Interviewer: The target is an ACT domain-containing protein from Azotobacter chroococcum: MRIKILCQNRVGLLRDILDLLLESGVDVVRGEVGGEQGEAIYLACPDLVDQQLQALMPRLKGIGGVSEVEPLPGERRCGDADALPGGFSLDGSLGEIVGRFEKAVLQRLLGEYPSSRLLARRLGVSHTTIANKLRQHGLGRE

The starting antibody Fv, numbered sequentially along each chain, is: VH: QVQLQQPGSELVRPGASVKLSCKASGYGFGIFLEHWVKQRPGQGLEWIGNIKANKGRTNYNEKFKRKATLTVDTSSNTAYMELSSLTSEDSAVYFCTVIVMEYWGQGTSVTVSS VL: DVVMTQTPLSLPVSLGDQASISCRSSQSLDDENYPPKVHWYLQKPGQSPKLLIYKVSTRISGVPDRFSGSGSGTDFTLKISRVEAEDLGVYFCSQSDVRSSTFGGGTKLEIK

In silico complex, binder last:
């Protein structure tokens, strides 16, 4: 199954989602960021079915920043959606995965919020935190 | 609703084995990690291990690695824990729990008595 | 192996008091910029443990806002701002990951 998570994206959001899924025993093999401001997260959970998603729904919706969680109908072919900018690999450590997700979100937002101060205001975190993350991801000189 | 059903009690002899059941309902059995926890009377909680049935994966607390064996039967949506070579130290309540240990069975009271 | 040590072992209170329960891990549980996987449970007599607080400070749905969690590194705290009779019982902290979990020894919250 693939699931679509509508969200107000924030630092730590994907980490909170993945902590819940992985500690519950749900495998996640692929992720993707959608929307102009990263307001959609798509996760491929190959063994998950509707009854299991419904059992997780109260916890998923309880994560700060999550507004809706929807199953995507049918099998999704490798193609248009998988080729979208903002796809990220689930290879490596959790920190590496979250880092790739953060980079994808920051890249989407830099077009409208081209400085660490504007990004910090948009994302609800300190200017210093955003400046450090932009440097870490090679996305800015600020 | 997520529910885990356990029998209320088991009376067993020293040196025997017992197989405790935990029947799941209200969620898709086999994907989530099913955990087992021991509580002796008036004492704290000890994590025994977990099992992910659809992958056959188990993790055990080293203390219980030679005491407990975790299995599942996906056709009956039931997790099992077998405790072997029972002694009075094994007299306890045993819980099953699922989904980051949020949902708990009511526990099975095991009494090891001559 | 991570050891979780709770203090106090017994906490006598009057109804309406504040209560504070401490949990210390044998090693730092910090994960840069993310809450540690430290959780709090309440077990009432004859009942299963009930999850109250997930990942240091997140209240589970239906848990009253008089419960709050905090902490980092090796030191974690559960606070109850005004103890009610329904809050009496044994509190456990825990830490978790996919491959293991560890519980603290428990703190009995009881009437003076």
């Amino acid at each position: 199954m693939r699931i679509k998570i509508l969200c107000q994206n924030r630092v730590g959001l994907l980490r909170d989602i993945l902590d819940l899924l992985l500690e519950s025993g749900v495998d996640v093999v692929r992720g993707e960021v959608g929307g102009e401001q990263g307001e959609a997260i798509y996760l491929a959970c190959p063994d998950l079915v509707d009854q299991q998603l419904q059992a997780l729904m109260p916890r998923l919706k309880g994560i700060g920043g999550v507004s809706e969680v929807e199953p995507l109908p049918g099998e999704r072919r490798c193609g248009d959606a998988d080729a979208l900018p903002g796809g990220f690999s689930l290879d490596g450590s959790l920190g590496e995965i979250v880092g790739r997700f953060e980079k994808a979100v920051l890249q989407r937002l830099l077009g409208e919020y081209p400085s660490s101060r504007l990004l910090a205001r948009r994302l609800g975190v300190s200017h210093t935190t955003i400046a450090n993350k932009l440097r870490q991801h090679g996305l800015g000189r600020e | 609703q997520v529910q885990l059903q356990q029998p209320g009690s088991e009376l067993v002899r020293p040196g025997a084995s017992v197989k405790l059941s935990c029947k799941a309902s209200g969620y898709g059995f086999g994907i989530f990690l099913e955990h087992w926890v021991k509580q002796r009377p008036g004492q704290g909680l000890e994590w025994i291990g977990n099992i992910k049935a659809n992958k056959g994966r188990t993790n055990y607390n080293e203390k219980f690695k030679r005491k407990a064996t975790l299995t599942v039967d996906t056709s009956s949506n039931t997790a099992y824990m077998e405790l072997s070579s029972l002694t009075s130290e094994d007299s306890a309540v045993y819980f099953c729990t699922v989904i980051v240990m949020e949902y708990w069975g009511q526990g099975t009271s095991v009494t090891v008595s001559s | 192996d991570v050891v979780m040590t709770q203090t106090p072992l017994s906490l006598p209170v009057s109804l309406g008091d504040q209560a504070s329960i401490s949990c210390r891990s044998s090693q730092s549980l910090d994960d840069e910029n993310y809450p540690p996987k430290v959780h709090w449970y309440l077990q009432k007599p004859g009942q299963s443990p009930k999850l109250l607080i997930y990942k240091v400070s997140t209240r589970i749905s239906g848990v009253p806002d008089r419960f709050s969690g905090s902490g980092s590194g090796t030191d974690f705290t559960l606070k109850i701002s005004r103890v009610e009779a329904e809050d009496l019982g044994v509190y456990f902290c825990s830490q978790s990951d996919v491959r293991s979990s560890t519980f603290g020894g428990g703190t009995k919250l009881e009437i003076k």

Designer: All structures and binding changes here are computed, not measured.

Interviewer: Does heavy N54→K, in CDR-H2, compromise recognition of the target?

Designer: No, predicted recognition is unaffected. The asparagine hydrogen-bonds to target D47, whereas the lysine only rests against it, and heavy K52 gains a salt bridge to target D27. These changes may cancel out. The starting Fv remains the working design.

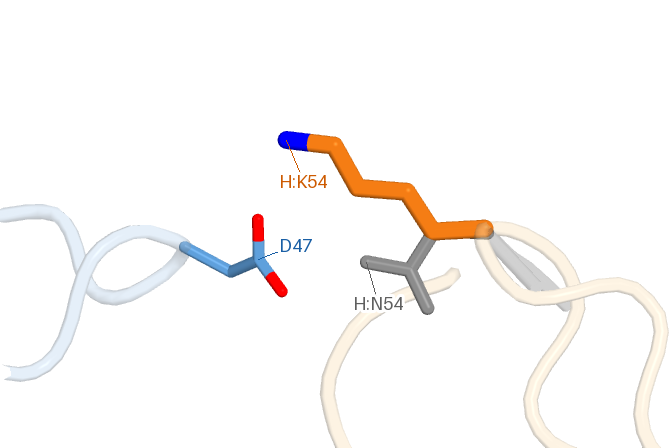
Heavy N54→K beside target D47, with the old side chain gray, the new one orange and target residues blue. Dashes in these pictures mark polar contacts in a single prediction; the text follows the consensus of the predictions, so the two can differ.

Interviewer: Do heavy G28→A, heavy I99→V and light K55→G together make a weaker binder?

Designer: Yes, a far weaker one is predicted, with no reliable pose, so we drop them. In the working design, heavy G28's backbone hydrogen-bonds to target Q52, heavy I99 touches target A55, and light K55 forms salt bridges with target D16 and D19. Glycine cannot replace that charge, a plausible cause, though no substitution is isolated.

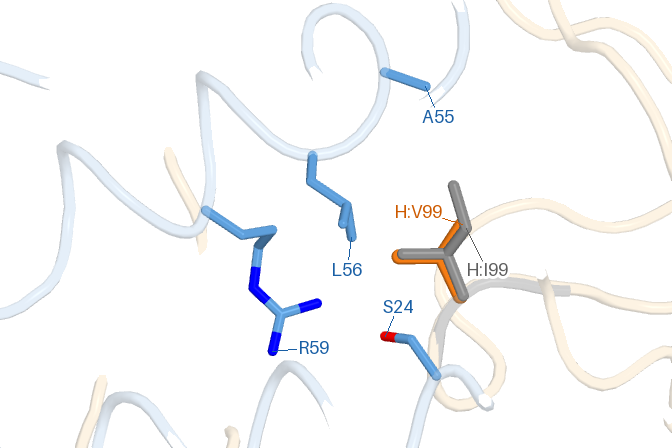
Heavy I99→V, laid onto the earlier pose, with target S24, A55, L56 and R59.

Interviewer: Does combining heavy G28→A, heavy Y103→G and light V98→F compromise binding relative to the working design?

Designer: Yes, severely in the prediction, and no dependable pose emerges. Heavy Y103 only grazes target A55, while light V98, in CDR-L3, lies against target L22 and E23, where a ring might not fit. Heavy G28→A recurs from the previous step, but any of the three could be responsible. None is kept.

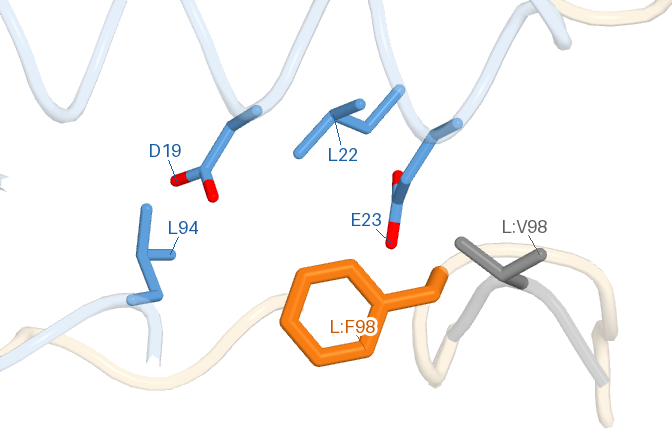
Light V98→F, laid onto the earlier pose, with target D19, L22, E23 and L94.

Interviewer: Following heavy G28→R and light D97→N, how does the binder compare?

Designer: It is predicted to bind comparably, so the working design stands. Arginine keeps the backbone hydrogen bond to target Q52, suggesting this CDR-H1 position doesn't require glycine. Light 97 brushes target E23 either way, and heavy F32 loses contact with target S24.

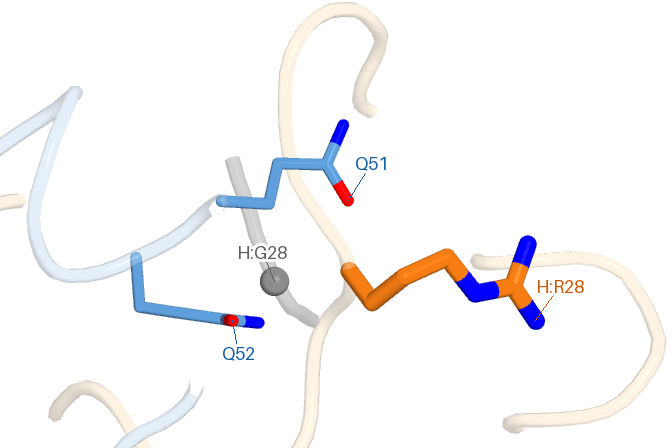
Heavy G28→R with target Q51 and Q52.

Interviewer: Would light D97→A alone likely compromise the hold on the target?

Designer: Unlikely; the modelled hold stays the same, and we keep the aspartate. Removing an acid near target E23 might seem helpful, but both side chains hardly reach it, which probably explains the indifference.

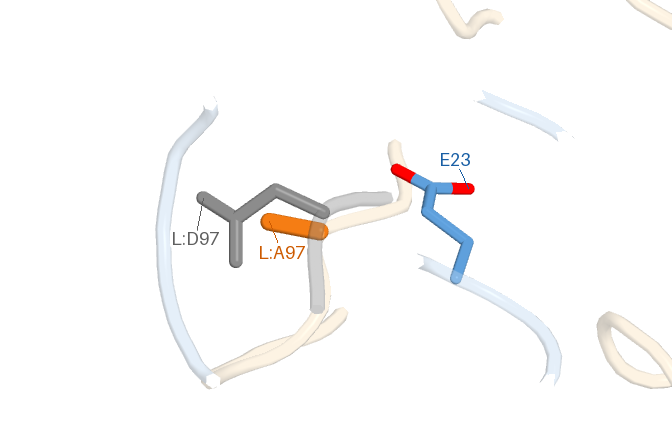
Light D97→A near target E23, with the old binder laid onto the new pose.

Interviewer: Does heavy V100→L with light Y34→F compromise recognition?

Designer: No, computed recognition is about equal, and neither is adopted. In CDR-H3, leucine extends beyond target E23 to L20, S24 and R59. In CDR-L1, the ring leaves target G12 and R15 for L94. Heavy N54, I99 and E102 also lose interactions, so the wider reach appears to be offset.

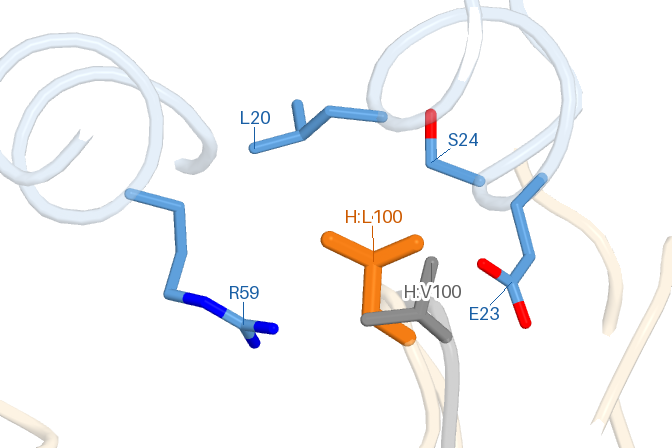
Heavy V100→L with target L20, E23, S24 and R59.

Interviewer: Would light K55→F and light I60→W, in and near CDR-L2, make this a weaker binder?

Designer: Yes, far weaker by prediction, with no trustworthy pose, so both are discarded. Phenylalanine cannot pair with target D16 and D19, and tryptophan adds bulk where isoleucine meets target R59. Both steps removing this lysine fare badly, suggesting its charge matters, although each includes other changes.

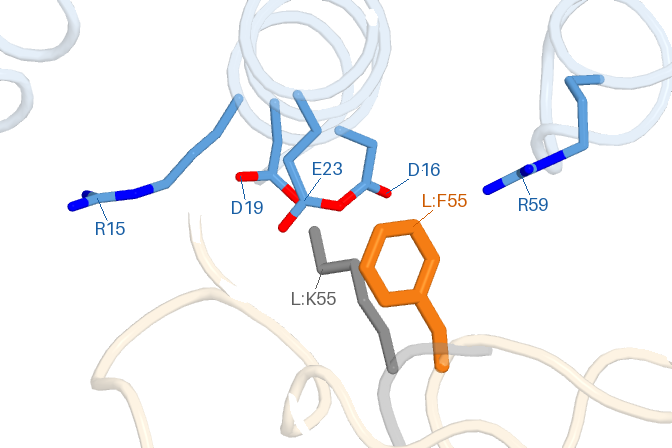
Light K55→F with target R15, D16, D19, E23 and R59.

Interviewer: Do heavy I99→L and heavy V100→A compromise binding relative to the working design?

Designer: No, they are a predicted improvement and enter the working design. Leucine reaches target L56 as well as A55, while alanine still touches target E23. Light K55 now lies against target D19, though also near the like-charged R15. Better nonpolar packing from CDR-H3 may explain the gain, but the credit belongs to the pair.

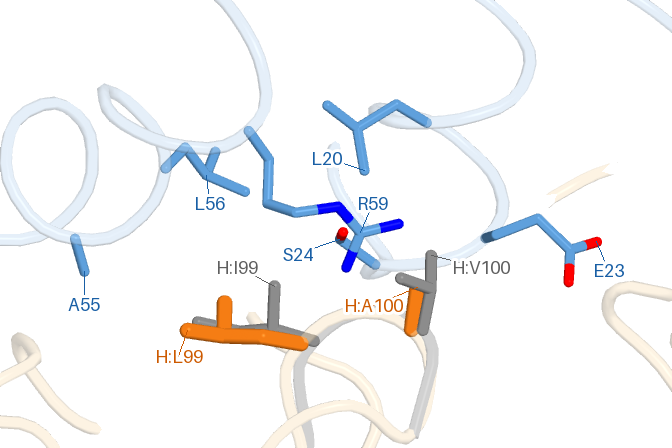
Heavy I99→L and V100→A with target L20, E23, S24, A55, L56 and R59, the old binder laid onto the new pose.

Interviewer: Following heavy L33→R, in CDR-H1, how does the binder compare?

Designer: It is predicted to bind worse, so leucine stays. Arginine preserves the backbone hydrogen bond with target S24 and the contact with G25, and adds a hydrogen bond to target L22's backbone. However, it gives up packing against S24. Neighbors shift too, with heavy I31 leaving target Q52 and heavy A100 leaving target E23. The new bond apparently doesn't repay those losses.

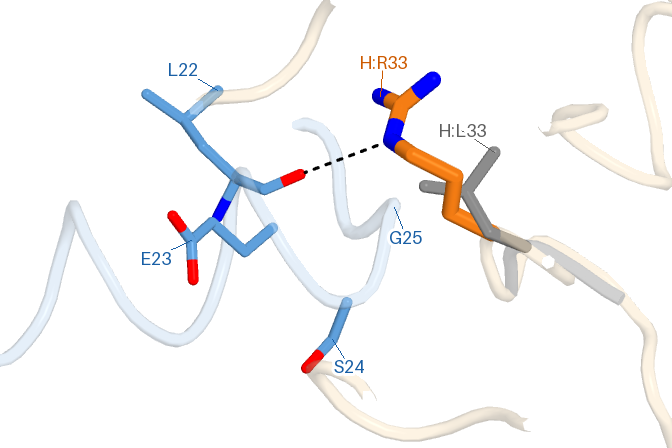
Heavy L33→R with target L22, E23, S24 and G25.

Interviewer: Would heavy A53→S, heavy A100→V and light V98→I likely compromise the hold?

Designer: Yes, the modelled hold loosens, and we pass on them. Heavy 53 makes no consistent target contact either way. The valine adds contact with target S24, and the isoleucine with target E23, while heavy I31 loses target L48. Crowding around E23 is possible, but the contacts don't settle the cause.

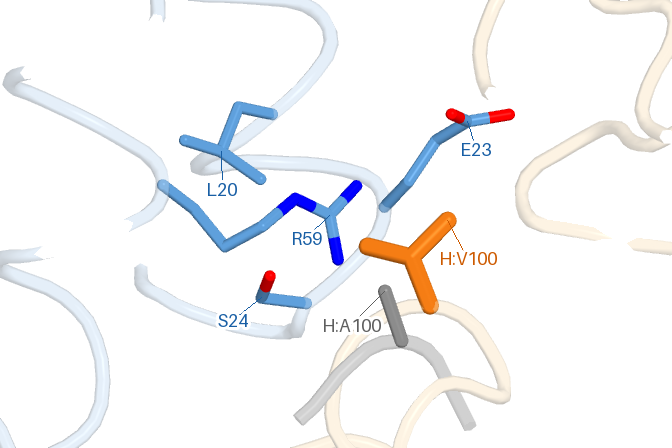
Heavy A100→V with target L20, E23, S24 and R59.

Interviewer: Does heavy F32→Y, in CDR-H1, compromise recognition?

Designer: Yes, predicted recognition is heavily compromised, so phenylalanine stays. Tyrosine keeps the contacts with target S24, V26, Q52 and L56, and even hydrogen-bonds to Q52's backbone. That alone doesn't explain the drop. My inference is that this partly hydrophobic pocket accommodates a hydroxyl poorly.

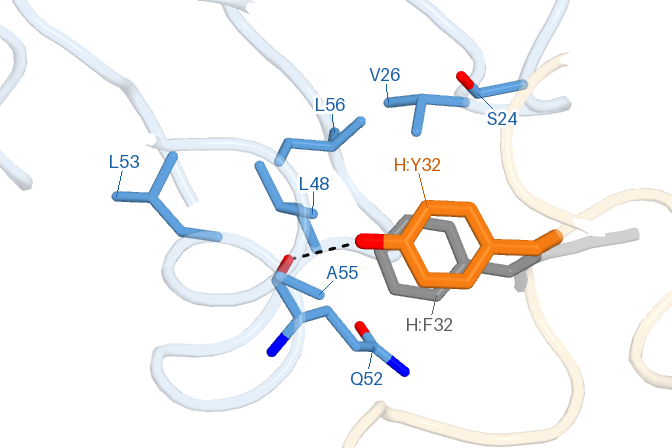
Heavy F32→Y with target S24, V26, L48, Q52, L53, A55 and L56.

Interviewer: Does heavy F32→Q make it a weaker binder?

Designer: Yes, far weaker in the model, with no convincing pose, and it is set aside. Glutamine puts a flexible, polar side chain where the ring meets target V26 and L56. Both replacements suggest this pocket favors a nonpolar occupant.

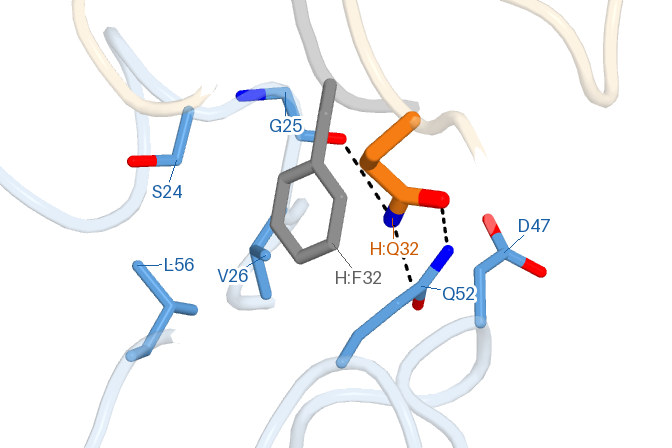
Heavy F32→Q with target S24, G25, V26, D47, Q52 and L56.

Interviewer: Does heavy I31→N with light S96→Y compromise binding?

Designer: Yes, predicted binding falls sharply and the pose is uncertain, so neither is kept. Heavy I31 lies against target D47, L48 and Q52, and light S96 hydrogen-bonds to target E23. Asparagine may pack poorly, or tyrosine may be too large for the serine's role. This step cannot separate them.

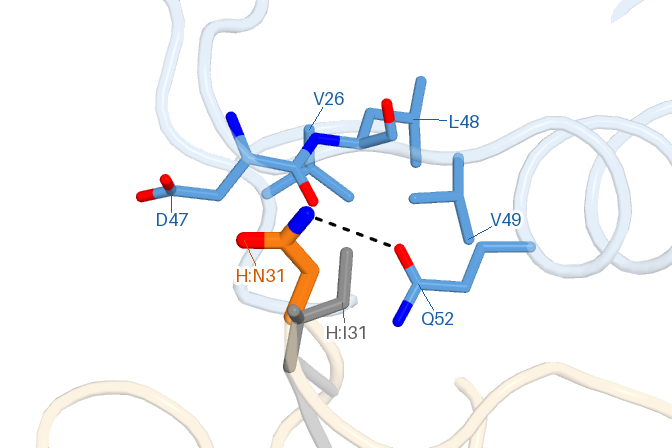
Heavy I31→N with target V26, D47, L48, V49 and Q52.

Interviewer: Following heavy I31→T, how does the binder compare?

Designer: It is predicted to bind better and becomes the working design. Threonine touches target V26, D47 and Q52, and hydrogen-bonds to both Q52 and the backbone of D47. Heavy K52 also gains a salt bridge to target D47. A smaller side chain, still branched like isoleucine, seems to suit this spot.

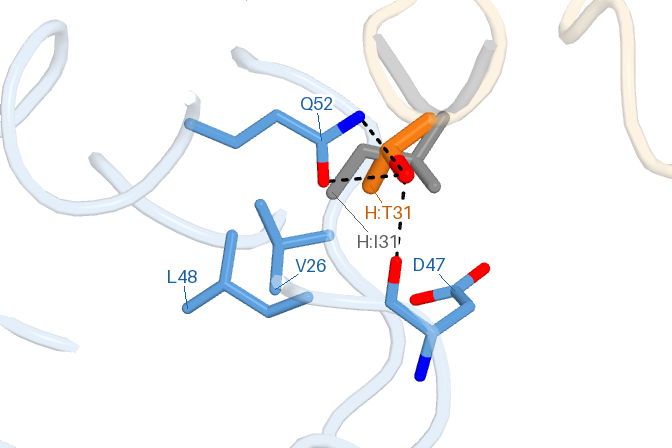
Heavy I31→T with target V26, D47, L48 and Q52, the old binder laid onto the new pose.

Interviewer: Would heavy L33→Y likely compromise the hold?

Designer: Yes, a looser hold is expected, so this variant is not kept. Like arginine, tyrosine retains the backbone bond with target S24 and the G25 contact but loses packing against S24, which may be the cost here. At target D47, heavy N54's hydrogen bond gives way to a salt bridge from heavy K55.

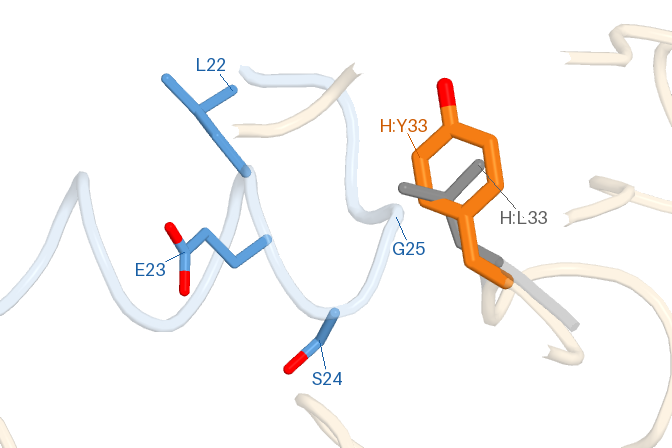
Heavy L33→Y with target L22, E23, S24 and G25.

Interviewer: Do heavy F29→T, T31→V and L33→Y together compromise recognition?

Designer: No, predicted recognition improves, and all three are adopted. Position 29 loses its faint contact with target Q52. Valine still touches target D47 and Q52, without threonine's hydrogen bonds, and tyrosine makes the same contacts as in the previous step. Heavy V2 and F32 gain target A55, while heavy N54 and light Y54 lose interactions. Since tyrosine alone is unfavorable, the changes at 29 and 31 apparently outweigh or relieve its cost, perhaps by reseating CDR-H1.

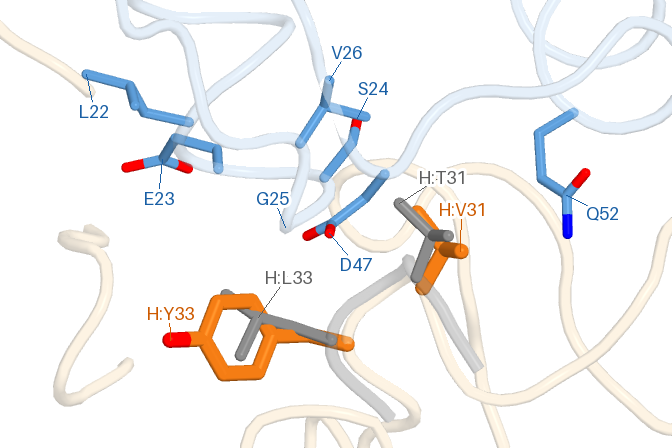
Heavy T31→V and L33→Y with target L22, E23, S24, G25, V26, D47 and Q52.

Interviewer: Which design comes out best overall?

Designer: That one, with heavy F29→T, I31→V, L33→Y, I99→L and V100→A and an unchanged light chain. It has a confidently modelled interface and is predicted to bind far better than the start: VH: QVQLQQPGSELVRPGASVKLSCKASGYGTGVFYEHWVKQRPGQGLEWIGNIKANKGRTNYNEKFKRKATLTVDTSSNTAYMELSSLTSEDSAVYFCTVLAMEYWGQGTSVTVSS VL: DVVMTQTPLSLPVSLGDQASISCRSSQSLDDENYPPKVHWYLQKPGQSPKLLIYKVSTRISGVPDRFSGSGSGTDFTLKISRVEAEDLGVYFCSQSDVRSSTFGGGTKLEIK

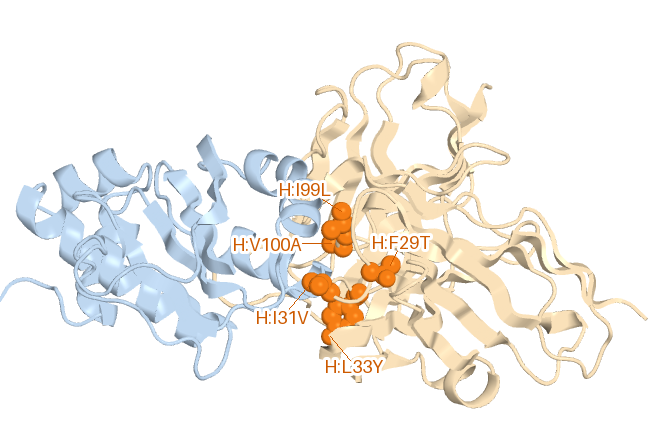
The final complex, with the target pale blue, the binder pale orange and side chains that differ from the start as orange spheres.

Interviewer: What does this target want from a binder?

Designer: The predictions favor phenylalanine at heavy 32, between target V26 and L56, and a small branched residue at heavy 31, either threonine or valine. Heavy 33 supplies a backbone bond to target S24, and its preferred side chain seems to depend on its neighbors. In CDR-H3, they favor heavy L99 against target A55 and L56, paired with a small heavy A100.

The best model also matches charges: light K37 and K55 face target D16, D19 and E23, heavy K52, K55 and R57 face target D27 and D47, and light D31 and heavy E102 meet target R15 and R59 respectively. The predictions argue against polar groups at heavy 32 and, less certainly, against removing light K55 or putting rings at light 96 and 98. An added hydrogen bond or contact does not by itself mean better predicted binding.